The binder covers a surface of β-strands and loops on a bacterial DUF1934 domain-containing protein, where aromatic and aliphatic side chains mix with acidic ones. All structures and binding outcomes here come from computation, and none from measurement.

Target sequence: MTEDILISVKGFHTLENTEDDQEIEVFSAGKYYFKNGKHYILYEEQAEDSAEIIKSRITLKDGCLEVRKTGPVHSQMTFEQDRKNMSWYNTPFGDLMAGIRVTDMHVTEDENLLAIQVKYQLEVNYEHIADSKIEIRVMAKDSGLFRLD

Starting binder: SKEEETRRRAQNNVDLLKQAREKLRKMKKLSKQGKETLKQIEELLEEFEKAGDILKFWSKNPVQVKSAVLNIVDLAFGLKKN

Modelled complex:
């Protein structure tokens, strides 16, 4: 994996009594590091309602995926198989407690690709909200995986 | 009791809707998603006030509340761009 990367993050949710899936995708350039058995993925996002920049860090080690955001938001989501992780969100829209119970995690790693898929149940303030999935693809820059003309 | 736990969890999420309403109202510029979420929240909080009881409100509106809470989460993480 090169230090310069392209990252795709897709998220979707299924609400109770609805078949509407919400598909969310972030696509960005970023930086990749591997240190002490831990993958580090760093990228930036522009907050939709402002010109402010969210700094995002994704880490993966030993089946533990963490997504940390700083800037106009400050949050850390933790995804571990066989655990419910409680995370605090200080957001521009209010503060909330989220519970994340991972039901499936799959990681594929090649020289030019790191792909992570996580299925989980989302709770907010101890109430079940949605069944959710995140798909993360980290690709070496100039690998040809994003060649679109 | 089980009822008291349900009341507490429902109230906590209604309180989140109230917080989000106030913060969204104060923003200088809202995206289309932000405007739709604010409208959704305002309609739900009107229904909450009419119901006069958190459990009555929750029993009639569980999916609608969960949808609003999820939209707040998506706004907070910039996950929904439409």
């Amino acid at each position: 994996m090169t230090e310069d990367i392209l990252i795709s993050v897709k998220g979707f949710h299924t609400l109770e009594n609805t078949e509407d899936d919400q598909e969310i995708e972030v696509f960005s350039a970023g930086k990749y590091y591997f240190k002490n058995g831990k993958h580090y993925i760093l990228y930036e996002e522009q907050a939709e309602d402002s010109a402010e920049i969210i700094k995002s860090r994704i880490t993966l080690k030993d089946g533990c995926l963490e997504v940390r955001k700083t800037g106009p938001v400050h949050s850390q989501m933790t995804f571990e198989q066989d655990r419910k992780n409680m995370s605090w969100y200080n957001t521009p829209f209010g503060d909330l407690m989220a519970g994340i119970r991972v039901t499936d995690m799959h990681v594929t790693e090649d020289e030019n690709l790191l792909a992570i898929q996580v299925k989980y149940q989302l709770e907010v303030n101890y109430e079940h909200i949605a069944d959710s999935k995140i798909e993360i693809r980290v690709m070496a820059k100039d690998s040809g995986l994003f060649r679109l003309d | 009791s089980k009822e008291e736990e349900t009341r507490r969890r429902a109230q906590n999420n209604v309180d989140l809707l109230k917080q989000a309403r106030e913060k969204l109202r104060k923003m200088k510029k809202l995206s289309k998603q932000g405007k739709e979420t604010l409208k959704q929240i305002e309609e739900l909080l009107e229904e909450f006030e009419k119901a006069g009881d958190i459990l009555k409100f929750w029993s009639k509106n569980p999916v609608q509340v969960k949808s609003a809470v999820l939209n707040i989460v998506d706004l907070a993480f910039g996950l929904k761009k439409n």

The binder's first helix runs past target residues 92–96 and 124–127, while its third helix lies against the strands. Edits always name binder residues, and each trial is compared with the current lead, initially this starting design.

## Trial 1: position 63

Q: What does V63I, in helix 3, do?

A: The prediction is essentially unchanged, so the edit is dropped. Valine grazes target E16 and N17. Isoleucine rests against E16, but the extra carbon brings no evident gain.

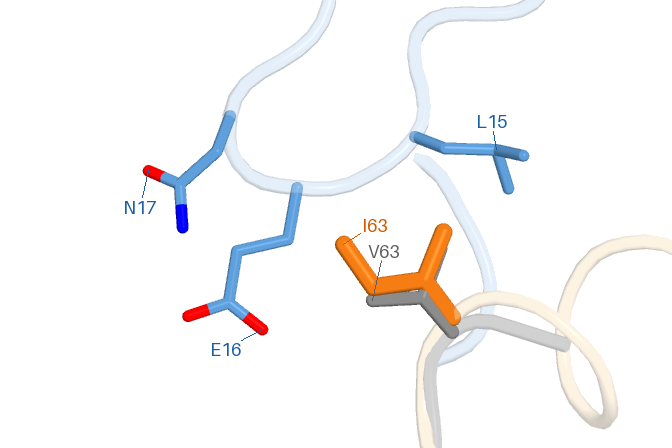
V63I beside target L15, E16 and N17, with the old side chain gray, the new one orange and target residues blue. In every panel, a dashed line is a polar contact in that particular model; the description keeps to bonds found in a majority of the models.

## Trial 2: positions 20 and 72

Q: How do A20F and I72W fare together?

A: The pair is expected to hurt. In helix 3, tryptophan reaches target F93 and L96, where isoleucine only brushed F93. But position 20 loses its backbone hydrogen bond to F93, and helix 1 gives up contacts with target V124, N125 and Y126. Two bulky rings may displace that helix.

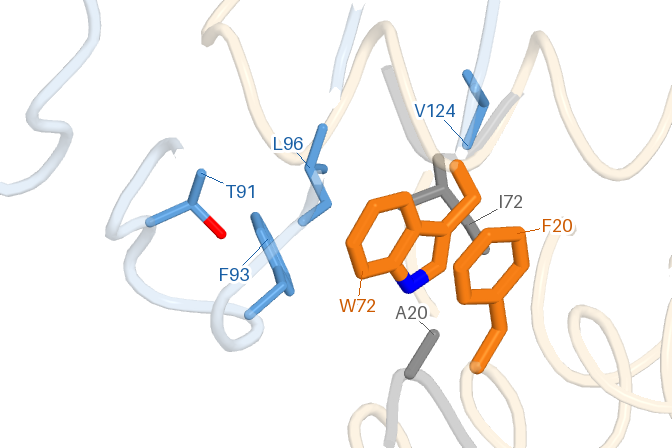
I72W and A20F with target T91, F93, L96 and V124.

## Trial 3: position 66

Q: What happens with K66Y, in helix 3?

A: Predicted affinity falls. Lysine forms a salt bridge with target E16 and a hydrogen bond to the H128 backbone. Tyrosine loses both, though it still lies against target E127 and I129 and hydrogen-bonds to E127. This acidic patch probably favors a positive charge.

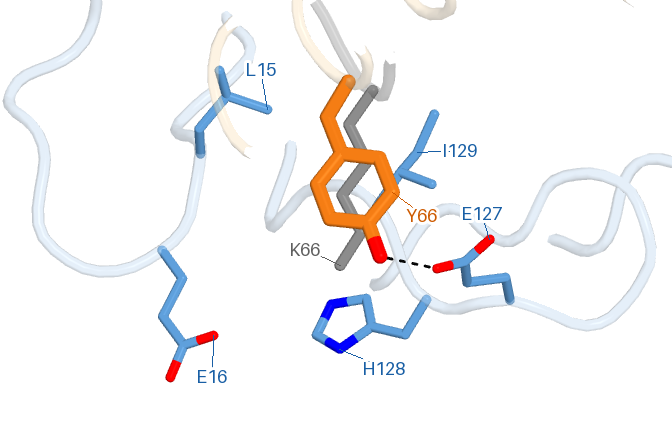
K66Y among target L15, E16, E127, H128 and I129.

## Trial 4: positions 13 and 79

Q: What about N13Q with L79M?

A: The modelled interface improves, and this becomes the current lead. In helix 1, glutamine keeps the hydrogen bond to the target V124 backbone and trades one with N125 for packing against E127. In the tail, methionine touches target I24 as leucine did. Glutamine's reach may help, but neither edit is tested alone.

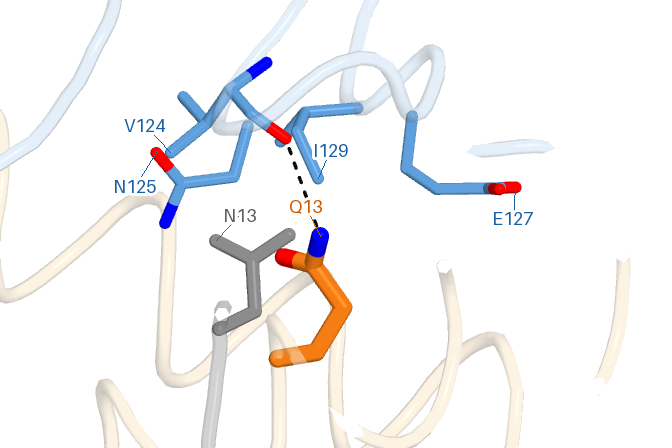
N13Q near target V124, N125, E127 and I129.

## Trial 5: positions 12, 24, 74 and 77

Q: What comes of combining N12V, L24I, D74A and F77E?

A: The prediction stays about level, and none is kept. Binder V12 settles against target N125, and binder I24 retains target F93. Alanine loses aspartate's hydrogen bond to target H13, while glutamate exchanges packing on target S75 and Y89 for a backbone hydrogen bond to K69. Gains and losses may cancel.

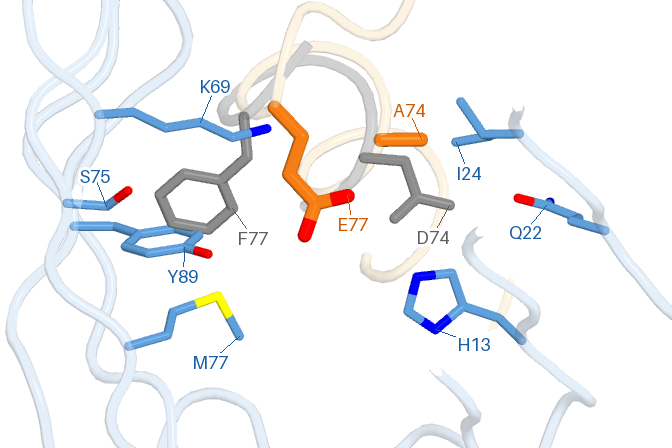
F77E and D74A with target H13, Q22, I24, K69, S75, M77 and Y89.

## Trial 6: position 75

Q: How does L75M, in helix 3, fare?

A: It comes out ahead in the prediction and joins the current lead. Both side chains lie against target F93. Elsewhere, binder M27 gains contact with target P92, and the backbones of binder Q33 and G78 hydrogen-bond to target E48 and K69, respectively. Flexible methionine may let its neighbors settle.

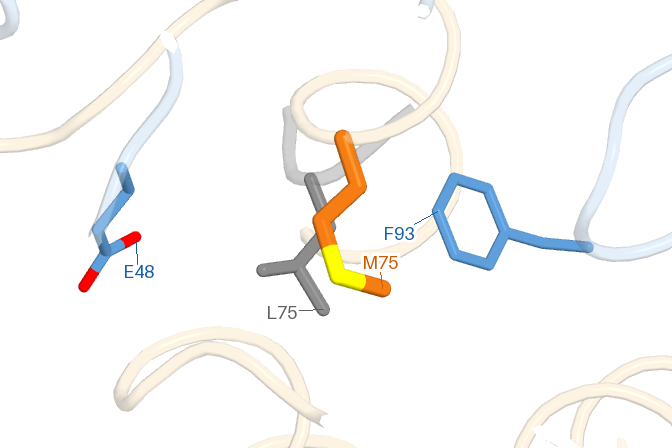
L75M with target E48 and F93.

## Trial 7: position 20

Q: What does A20M do in helix 1?

A: The modelled interface deteriorates. The backbone hydrogen bond to target F93 disappears and methionine hardly reaches that residue, while binder L16 and K23 lose target L96 and P92, respectively. A small side chain seems to let the helix approach this loop closely.

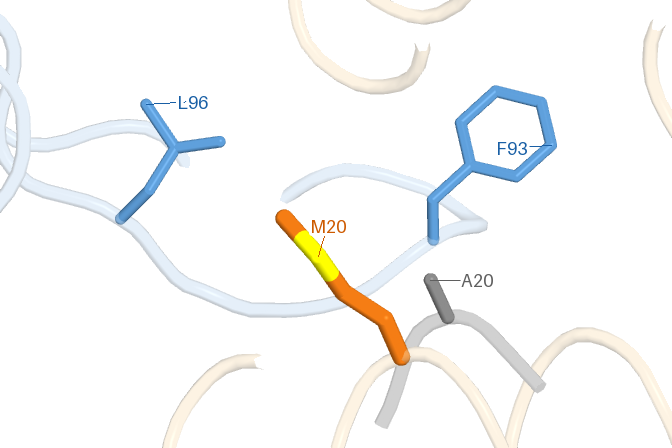
A20M beside target F93 and L96.

## Trial 8: positions 32 and 66

Q: What if K32R accompanies K66Y?

A: Predicted affinity drops. In helix 2, arginine preserves the backbone hydrogen bond to target D49. Tyrosine forfeits salt bridges to target E16 and E127 and the bond to H128. Given trial 3, K66Y is the likelier cause.

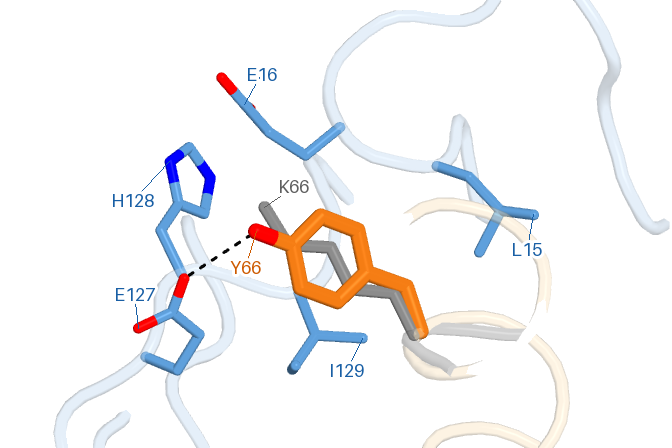
K66Y with target L15, E16, E127, H128 and I129.

## Trial 9: positions 77 and 80

Q: Where do F77I and K80L leave the design?

A: About where it was in the prediction, so neither is retained. Isoleucine keeps target S75 and Y89 and adds a backbone hydrogen bond to S75, but loses target M77. Leucine leaves target Q46 and A47 for H13. The tail appears to rearrange without net benefit.

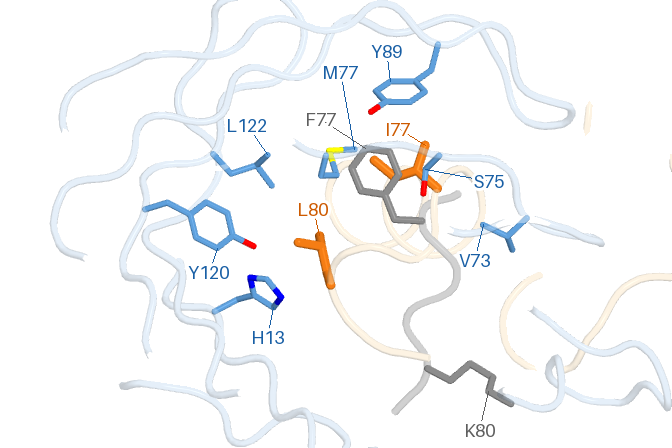
F77I and K80L with target H13, V73, S75, M77, Y89, Y120 and L122.

## Trial 10: positions 31, 32, 63 and 82

Q: What follows from S31K, K32T, V63H and N82K?

A: The variant comes out far behind in the prediction, with no reliable placement on the target. Previously, binder S31 touched target E48, K32 bonded through its backbone to target D49, V63 skimmed target residues 16–18, and N82 met target E25. Without trustworthy new contacts, no single edit can be blamed.

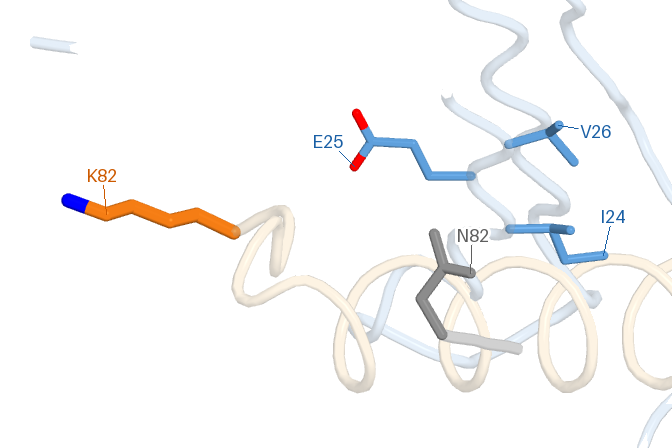
N82K near target I24, E25 and V26, with the variant laid onto the earlier design's pose.

## Trial 11: positions 70 and 71

Q: How does helix 3 take L70R and N71G?

A: They are expected to hurt. Leucine nestles against target H13, L15 and I129, whereas arginine keeps only H13. Glycine loses a faint contact with target Q22. A charge may suit this largely nonpolar spot poorly, and glycine could also loosen the helix.

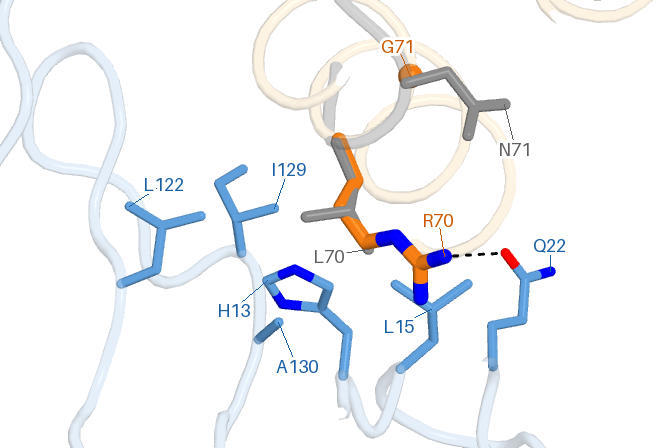
L70R and N71G with target H13, L15, Q22, L122, I129 and A130.

## Trial 12: positions 75 and 82

Q: What is the effect of M75I with N82K?

A: The modelled interface deteriorates. Isoleucine still meets target F93 and lysine still meets target E25, but binder L16 and M27 lose target L96 and P92, respectively. Branched isoleucine might shift the packing around F93, though the edited residues' own contacts do not explain the decline.

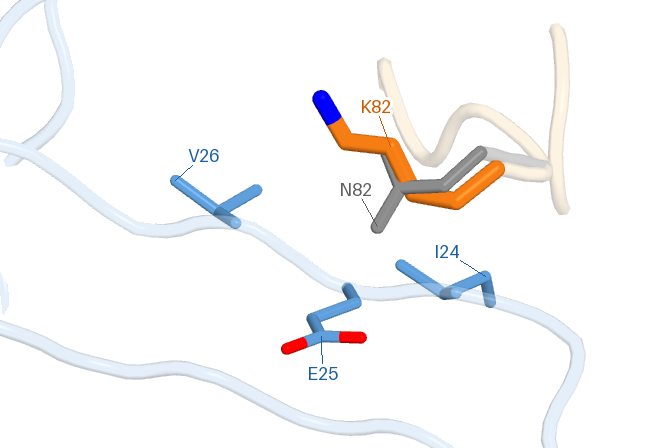
N82K beside target I24, E25 and V26.

## Trial 13: position 77

Q: What does F77L do at the end of helix 3?

A: Predicted affinity holds roughly steady, and the current lead stands. Leucine keeps target M77 and Y89 while losing S75. Together with trials 5 and 9, this suggests the ring is dispensable.

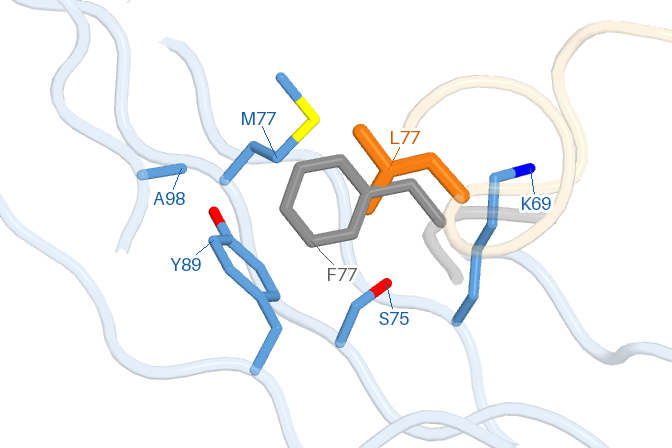
F77L with target K69, S75, M77, Y89 and A98.

## Trial 14: positions 24, 59, 74 and 75

Q: How do L24M, S59K, D74Y and M75L fare together?

A: Predicted affinity rises, and all four enter the current lead, undoing L75M. Aspartate hydrogen-bonded to target H13 and touched target I24; tyrosine spreads across target H13, D21 and E23 and hydrogen-bonds to D21. Binder positions 24 and 75 stay against target F93, and 59 has no lasting contact before or after. Tyrosine's broader footprint is a plausible contributor, but it is never isolated.

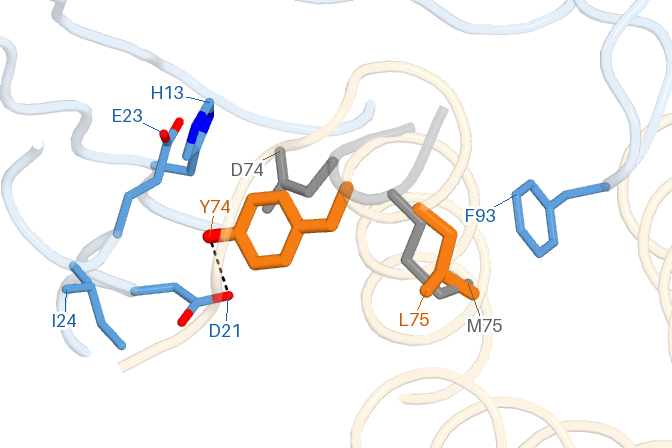
D74Y and M75L with target H13, D21, E23, I24 and F93.

## Trial 15: positions 31 and 70

Q: What happens with S31Y and L70T?

A: Predicted affinity falls sharply, and the binder has no dependable pose. In its loop, serine had hydrogen-bonded to target E48 and touched D49, while leucine rested on target H13. Both variants that enlarge S31 lose their pose, hinting at limited room, but both carry other edits.

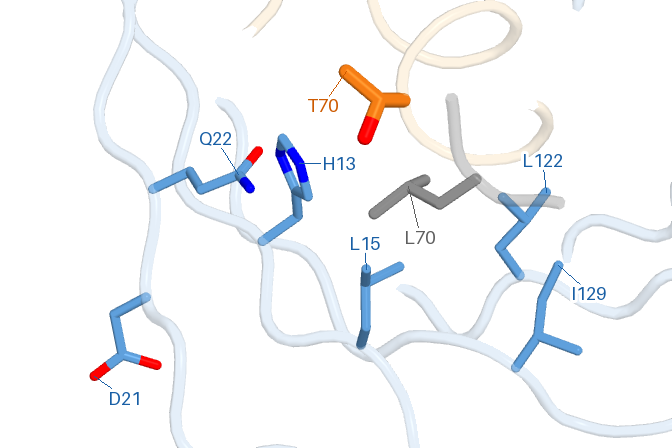
L70T with target H13, L15, D21, Q22, L122 and I129.

## Trial 16: positions 20 and 63

Q: What do A20E and V63A do?

A: The modelled interface deteriorates greatly. Glutamate, like alanine, only grazes target F93, and position 63 loses its light touch on target L15, E16 and T18. Binder Q19 loses its packing on target G94 and its hydrogen bonds to D95. Added bulk and a negative charge near D95 may be responsible, although V63A could contribute.

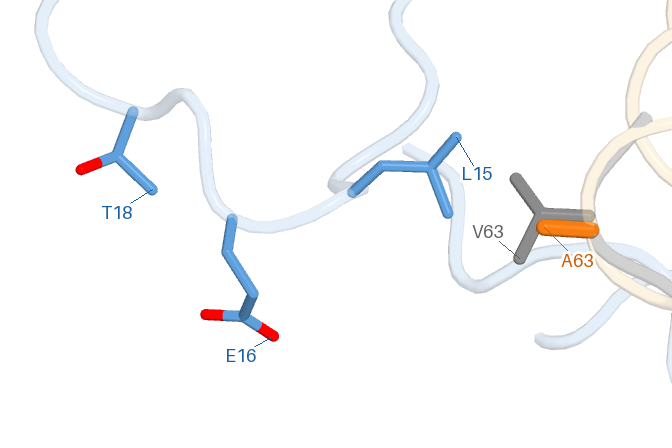
V63A near target L15, E16 and T18.

## What this target wants

The design from trial 14 is best overall. It carries N13Q, L24M, S59K, D74Y and L79M, has a confidently modelled interface, and comes out far ahead of the start in the prediction.

Final binder: SKEEETRRRAQNQVDLLKQAREKMRKMKKLSKQGKETLKQIEELLEEFEKAGDILKFWKKNPVQVKSAVLNIVYLAFGMKKN

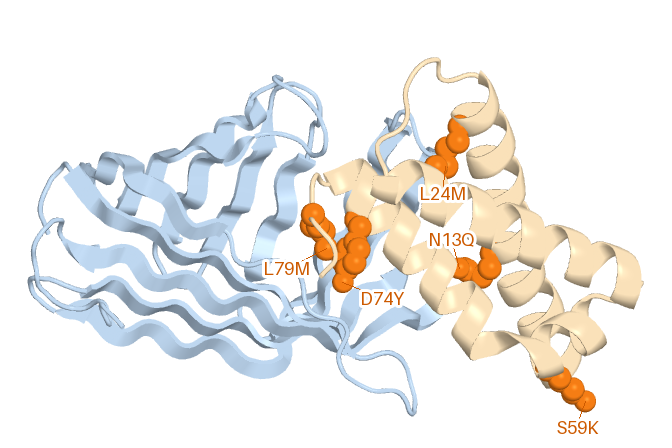
The final complex, with the target pale blue, the binder pale orange and side chains that differ from the start as orange spheres.

The predictions favor nonpolar side chains around target F93, supplied by binder M24, M27, I72 and either leucine or methionine at 75. Binder V69 covers target V124 and I129, and L70 rests on target H13. Position 77 meets target M77 and Y89 equally well in the prediction with phenylalanine or leucine.

Around this packing, the favored design has positive charges at binder 66 and 9, facing target E16 and E127. Hydrogen bonds run from binder Q13, Q19, S31 and Y74 to target V124, D95, E48 and D21, respectively.

The clearest things to avoid, by these predictions, are enlarging binder A20 and replacing K66 with tyrosine. Bulk at 31 and polar residues at 70 also look unfavorable, though they were tried only alongside other edits.